# Minibinder design review: surface-adhesin protein E-like domain

The target was a surface-adhesin protein E-like domain-containing protein from Nitrospirota.

Target sequence: MHAEWVAVEKNNELAGIMTVYVDPDTIRRKGNLVTMWQLIDFMTMQGGRSPSRFSSTKIQKEFDCAEERLRLLAFTNFWGNMGTGEPSGAYVEGGNWVAVEPDSINQALWEVACNKQ

Starting binder: MKGLSDAEFLQRVYSKFSKGESEEEARSLTKEELKRAIRLVKKVVKKMGPDPASVFHREILEALEKVLKEKEEEEQ

Modelled complex:
Amino acid sequence: MHAEWVAVEKNNELAGIMTVYVDPDTIRRKGNLVTMWQLIDFMTMQGGRSPSRFSSTKIQKEFDCAEERLRLLAFTNFWGNMGTGEPSGAYVEGGNWVAVEPDSINQALWEVACNKQ
Amino acid sequence: MKGLSDAEFLQRVYSKFSKGESEEEARSLTKEELKRAIRLVKKVVKKMGPDPASVFHREILEALEKVLKEKEEEEQ
């Protein structure tokens, strides 16, 4: 099986800058906790200076479906678009829980992860 | 840059910053353009939340705000 990135879009404020995708096949559930991978693909290369430049990032998040909160577990930046090219490498050390913000990318992701369409 | 939609304007601002010289690129904007850019980039940062990918956008915002402050101080 290969990853199938599905675009997630709530409004046009981010049009022309980036697209957020989820991989539904990466959804893993344990009680009210769900982990899922997302990919952010940027129209322009990100980062200030080489070698930290990147065009996409894959992010693993954990969502709490009972309390509407999430935390970052890991991420990796990629030089190429759509997760291609050399990883430039970055990670999060089990981030703190944060509330799902209304009208945010994370709200859309939480709805996907928690099957609340 | 007058007459551009907010999306078109923001894309042009971001293309300037893709080369990694945020403060230098911010100085190429007029004061009016800086204020518009700050308003729009704040919306992007809010939409992304505390996502690690937001670091670049936060750096752009900081650079824009710093340069605007410099330009306002020069007028006093």
């Amino acid at each position: 099986m290969h990853a199938e990135w599905v675009a997630v879009e709530k409004n046009n404020e981010l049009a022309g800058i980036m697209t957020v995708y989820v991989d539904p096949d990466t959804i893993r559930r344990k009680g009210n906790l769900v982990t899922m991978w997302q990919l952010i693909d940027f129209m322009t290369m990100q980062g200030g200076r080489s070698p930290s430049r990147f065009s996409s990032t894959k992010i693993q998040k954990e969502f709490d479906c009972a309390e509407e909160r999430l935390r970052l577990l890991a991420f990796t930046n990629f030089w190429g678009n759509m997760g291609t090219g050399e990883p430039s490498g970055a990670y999060v050390e089990g981030g703190n829980w944060v509330a799902v913000e209304p009208d945010s990318i994370n709200q859309a992701l939480w709805e996907v992860a928690c099957n609340k369409q | 840059m007058k007459g551009l939609s907010d999306a078109e304007f923001l894309q042009r601002v971001y293309s300037k910053f893709s080369k990694g010289e945020s403060e230098e690129e911010a100085r190429s904007l007029t004061k009016e353009e800086l204020k518009r850019a700050i308003r729009l980039v704040k919306k992007v940062v809010k939409k992304m939340g505390p996502d690690p990918a937001s670091v670049f956008h936060r750096e752009i915002l900081e650079a824009l705000e710093k340069v605007l402050k410099e330009k306002e101080e020069e007028e006093q």

Every structure and binding outcome here came from computation rather than experiment.

## V44->A and A53->S

The starting binder, the first baseline, had no reliable pose, so V44 in helix 3 and loop residue A53 had no assignable contacts. The two mutations left predicted affinity about where it was. The mutant could not be placed confidently either and was dropped.

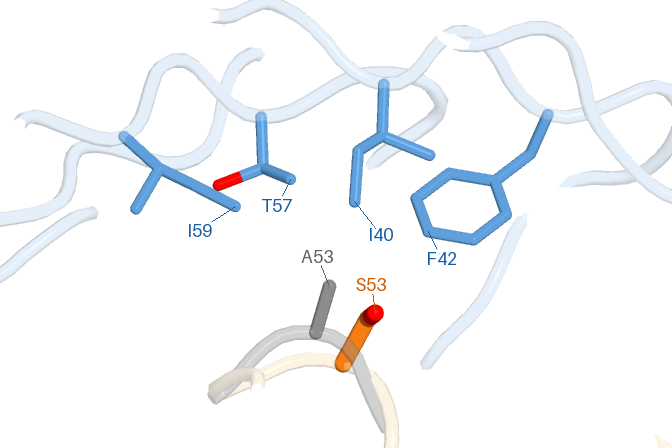
A53->S near target I40, F42, T57 and I59, with the old side chain gray, the new one orange and target residues blue. Here and below, any dashes link polar atoms that lie close in one sampled model; the text counts only contacts that most of the models share.

## K19->I

Binder loop residue K19 likewise had no known partner. The K19->I mutant was predicted to bind about as tightly as the baseline. The isoleucine made no consistent target contact, which may explain the indifference, and it was not kept.

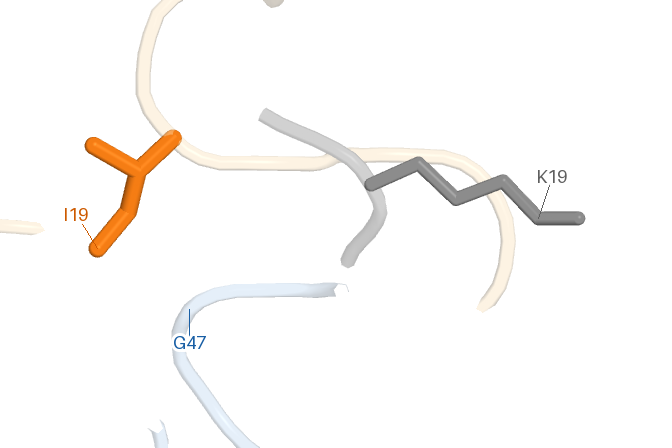
K19->I near target G47, with the old binder overlaid on the new pose.

## Y14->F

Y14 lay in helix 1 of the still unplaced binder. With Y14->F, the binder was predicted to bind more strongly than the baseline. A confident pose emerged, with F14 against target I17. Removing the hydroxyl probably suited that nonpolar neighbor. This mutant became the baseline.

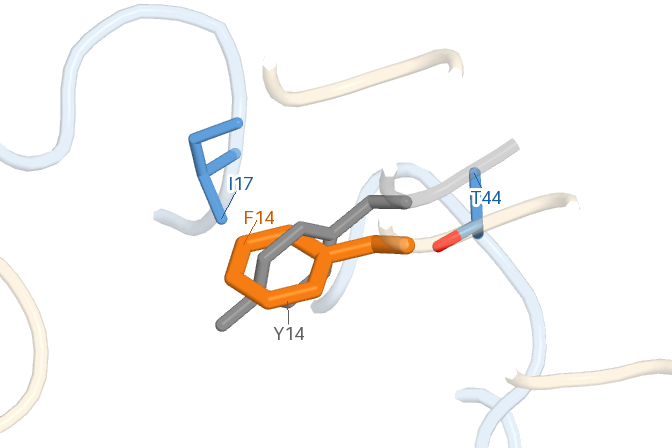
Y14->F with target I17 and T44.

## K47->R

Binder K47, in helix 3, lay against target N11, E13, L14 and D103 and hydrogen-bonded to the D103 and I105 backbones. In the K47->R mutant, the modelled hold on the target was essentially unchanged. The pose shifted, and arginine bonded to the backbones of target V8, K10 and N11. Gained and lost contacts apparently balanced, and lysine stayed.

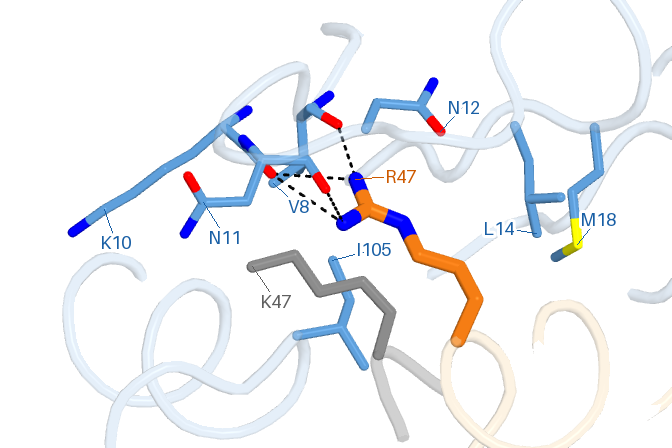
K47->R with target V8, K10, N11, N12, L14, M18 and I105.

## D51->S and A53->G

Binder loop residue D51 formed a salt bridge with target K61, while A53 grazed target I40, F42, T57 and I59. Next to the baseline, this mutant was predicted to bind worse. In a shifted pose, S51 rested on target L72 and G53 brushed target F75. The lost charge pair was a plausible cause, though neither mutation was isolated. Both were dropped.

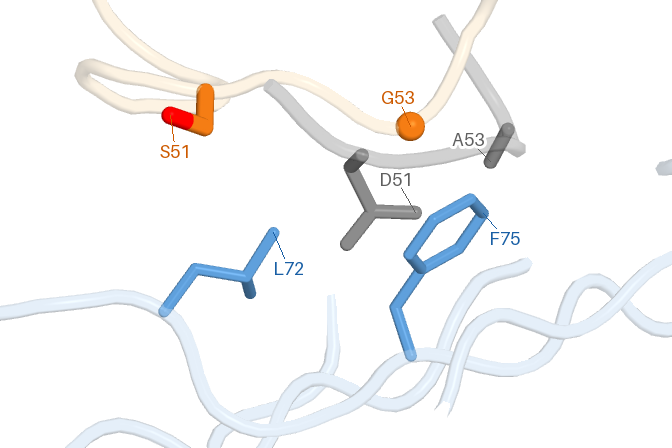
D51->S and A53->G near target L72 and F75, with the old binder overlaid on the new pose.

## V44->L and P50->A

Binder V44 touched target L14, and loop residue P50 just reached target V98 and N106. Together, the mutations weakened predicted affinity and were discarded. L44 met target I17 and M18, while A50 had no lasting contact. Extra bulk or a looser loop could have been responsible.

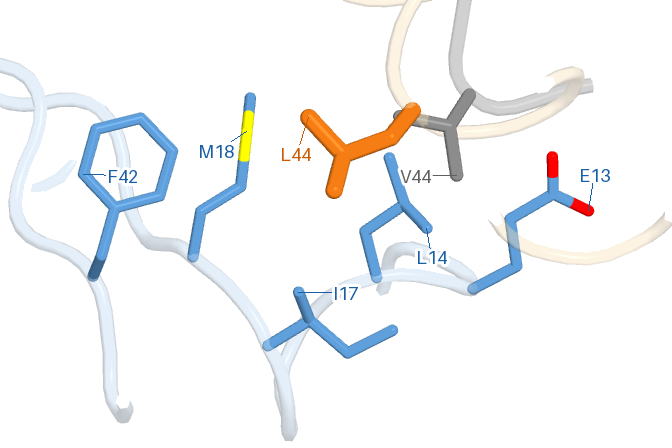
V44->L with target E13, L14, I17, M18 and F42.

## P52->G and F56->Y

Binder loop residue P52 sat on target L72 and F75, and F56 in helix 4 skimmed target Q46, G47 and G48. The mutant was predicted to bind more tightly and became the baseline.

Y56 packed against target Q46, G47 and F54 and hydrogen-bonded to the G47 backbone, while G52 made only glancing contacts. The pose shifted, moving binder F14 from target I17 to Q46 and adding a backbone bond to target G48. Tyrosine may have anchored this target loop while glycine let the binder settle, but their contributions were not separated.

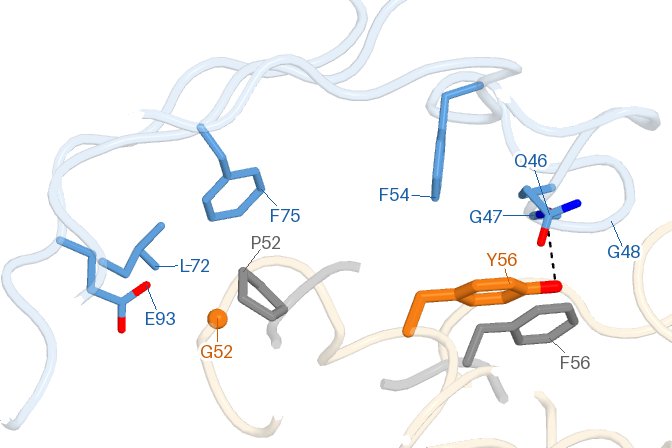
P52->G and F56->Y with target Q46, G47, F54, L72 and F75.

## K47->H

Binder K47 now lay against target L14, M18 and V20. With K47->H, computed binding was weaker than the baseline's, so lysine remained. Histidine hydrogen-bonded to target N12 and the E13 backbone and touched target L14, M18 and I105. These contacts did not explain the decline.

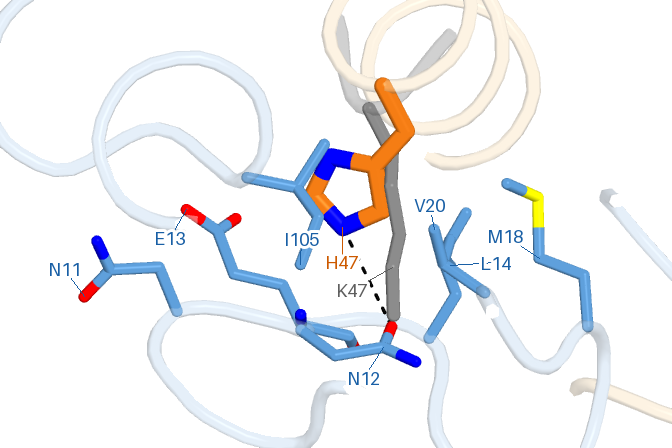
K47->H with target N12, E13, L14, M18, V20 and I105.

## S18->A and Y56->F

Binder loop residue S18 hydrogen-bonded to the backbone of target R49, as Y56 did to that of target G47. In this mutant, the predicted hold was far weaker. No reliable pose remained, and the baseline stood. Each mutation removed a hydroxyl, suggesting that one or both bonds to this loop mattered.

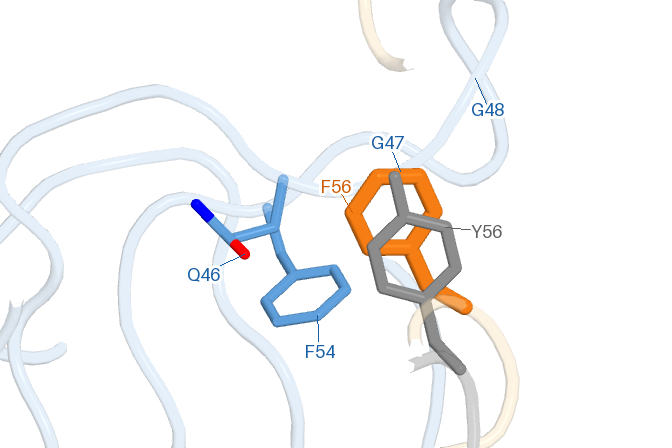
Y56->F with target Q46, G47, G48 and F54.

## F14->Y and S18->A

Binder F14 contacted target Q46 and G48, close to the bond between binder S18 and target R49. Compared with the baseline, the mutant was predicted to bind far worse. It could not be placed confidently and was dropped. Suspicion fell on S18->A again, but tyrosine had already fared worse than phenylalanine at position 14, so either could have contributed.

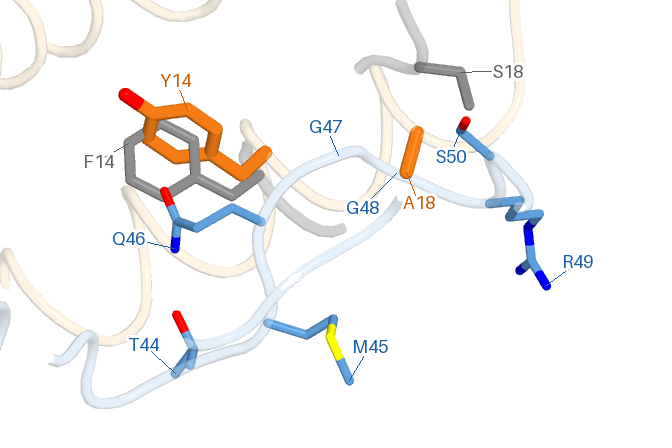
F14->Y and S18->A overlaid on the earlier pose, beside target T44 through S50.

## L10->N and Q11->L

In binder helix 1, L10 leaned on target I17 and Q11 on target T44. The mutations sharply reduced predicted affinity. No dependable pose survived, and neither was kept. A polar asparagine facing target I17 was a likely liability, although Q11->L could not be cleared.

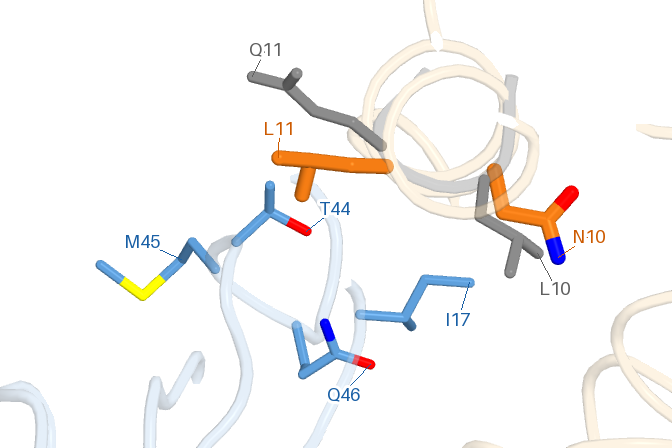
L10->N and Q11->L overlaid on the earlier pose, near target I17, T44, M45 and Q46.

## G52->R

Binder G52 lightly touched target L72, F75 and E93. The G52->R mutant was predicted to bind far less tightly than the baseline. It had no trustworthy pose and was rejected. A site that accepted proline and glycine probably could not accommodate a long, charged side chain beside nonpolar target residues.

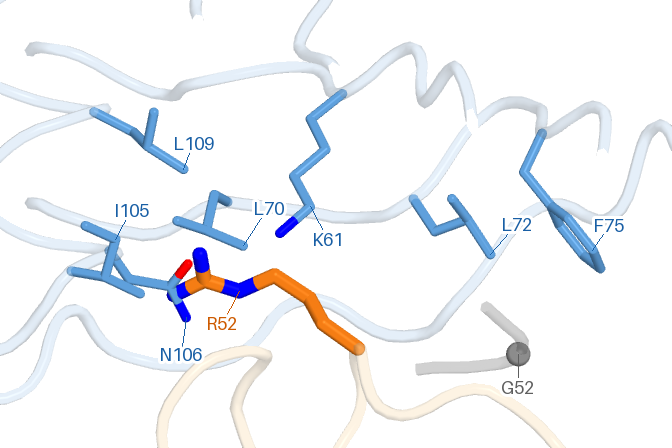
G52->R overlaid on the earlier pose, near target K61, L70, L72 and F75.

## F14->L

The ring of binder F14 lay on target Q46, and its backbone bonded to target G48. With F14->L, the binder was expected to bind more weakly than the baseline. Leucine only grazed both residues, and binder M48 lost contact with target M18. The broad ring probably covered this loop better, and it was retained.

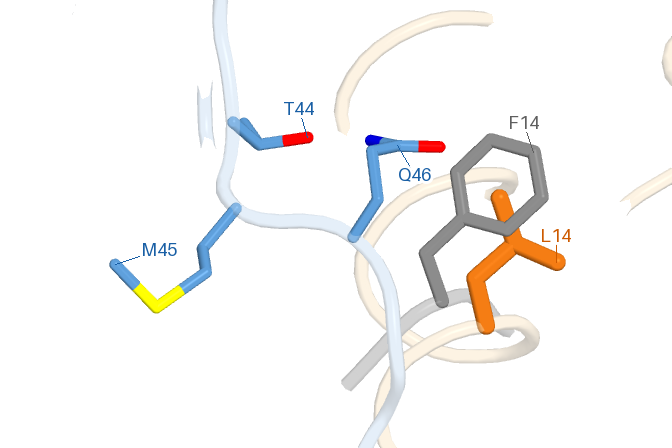
F14->L with target T44, M45 and Q46.

## K43->V and K47->H

Both lysines, in binder helix 3, touched target L14, with K47 also reaching target M18 and V20. In the double mutant, the modelled hold was stronger, making it the baseline.

V43 packed against target E13. H47 hydrogen-bonded to target E13 and the I105 backbone, while binder K46 gained a salt bridge with target E13 and a bond to the D103 backbone. Some packing elsewhere was lost. Because K47->H alone had hurt, K43->V evidently made the difference, either by itself or by helping histidine fit.

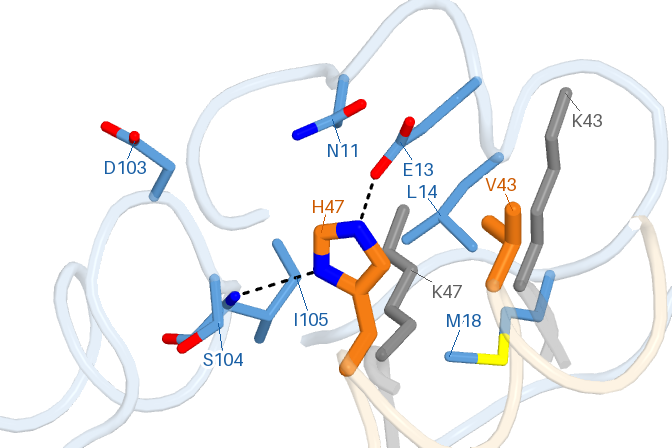
K43->V and K47->H with target E13, L14, D103, S104 and I105.

## A7->K and H57->R

Binder A7, in helix 1, rested on target G16. H57, in helix 4, touched target F42 and hydrogen-bonded to target Q46. Against the baseline, this mutant's predicted binding was worse, and it was set aside.

K7 bonded to the backbone of target A15, but R57 merely brushed target F42, and binder K46 lost its salt bridge. The losses presumably outweighed the gains, with neither mutation separately implicated.

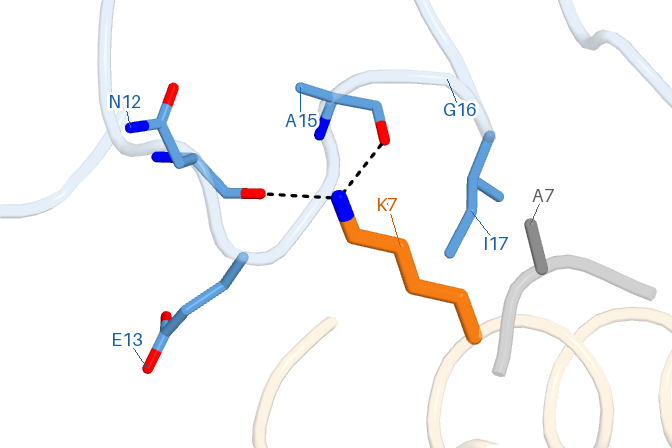
A7->K with target N12, E13, A15, G16 and I17.

## Q11->A and F17->H

Binder Q11 touched target T44, and loop residue F17 shared a backbone hydrogen bond with target G48. The mutations lowered predicted affinity and were not kept. A11 still reached target T44, but H17 had no stable contact, and binder F14 and S18 lost their bonds to target G48 and R49. A loosened grip on that loop was the likely cause, whichever mutation produced it.

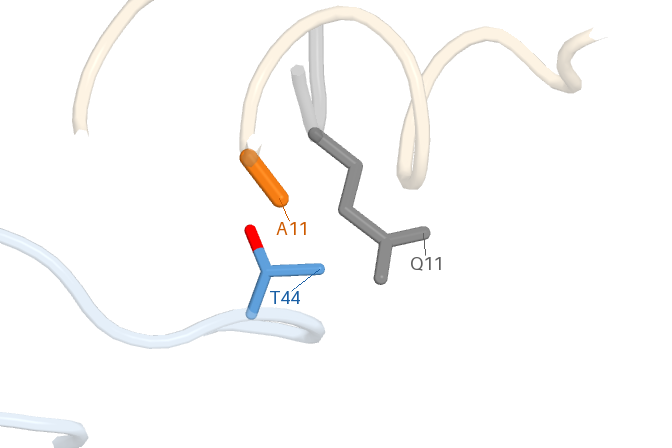
Q11->A with target T44.

## The resulting design

The best design was the K43->V and K47->H mutant, which also carried Y14->F, P52->G and F56->Y. It had a confidently modelled interface and was predicted to bind far better than the start.

Final binder: MKGLSDAEFLQRVFSKFSKGESEEEARSLTKEELKRAIRLVKVVVKHMGPDGASVYHREILEALEKVLKEKEEEEQ

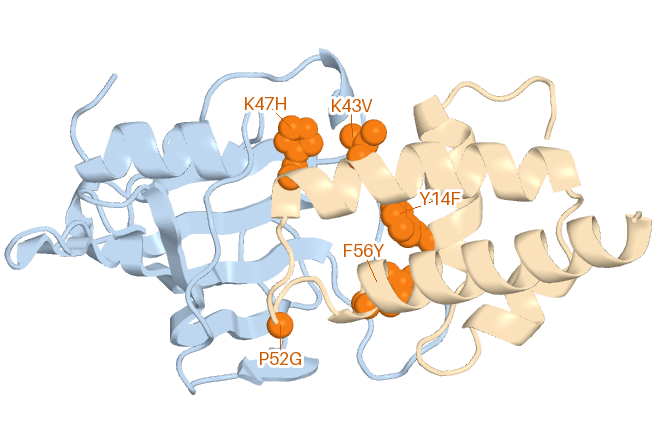
The final complex, with the target pale blue, the binder pale orange and side chains that differ from the start as orange spheres.

## What the target wanted

The predictions favored aromatic packing and hydrogen bonds along the target's Q46 to R49 loop. Binder position 14 did better with phenylalanine than with tyrosine or leucine. Binder F17, S18, Y56 and H57 supplied further bonds there, though each was mutated only alongside another residue.

Around target E13, they favored binder V43 and H47 together, with positively charged K46 beside them. Nonpolar binder side chains covered nonpolar patches: L10 on target I17, and M48 on target M18, I40 and F42. In the binder loop after helix 3, the preferred arrangement was acidic D51 facing target K61, followed by a small residue at 52.

The predictions argued most strongly against arginine at binder position 52, L10->N paired with Q11->L, and both pairs containing S18->A. New hydrogen bonds alone, as with K47->R or K47->H by itself, did not ensure better predicted binding.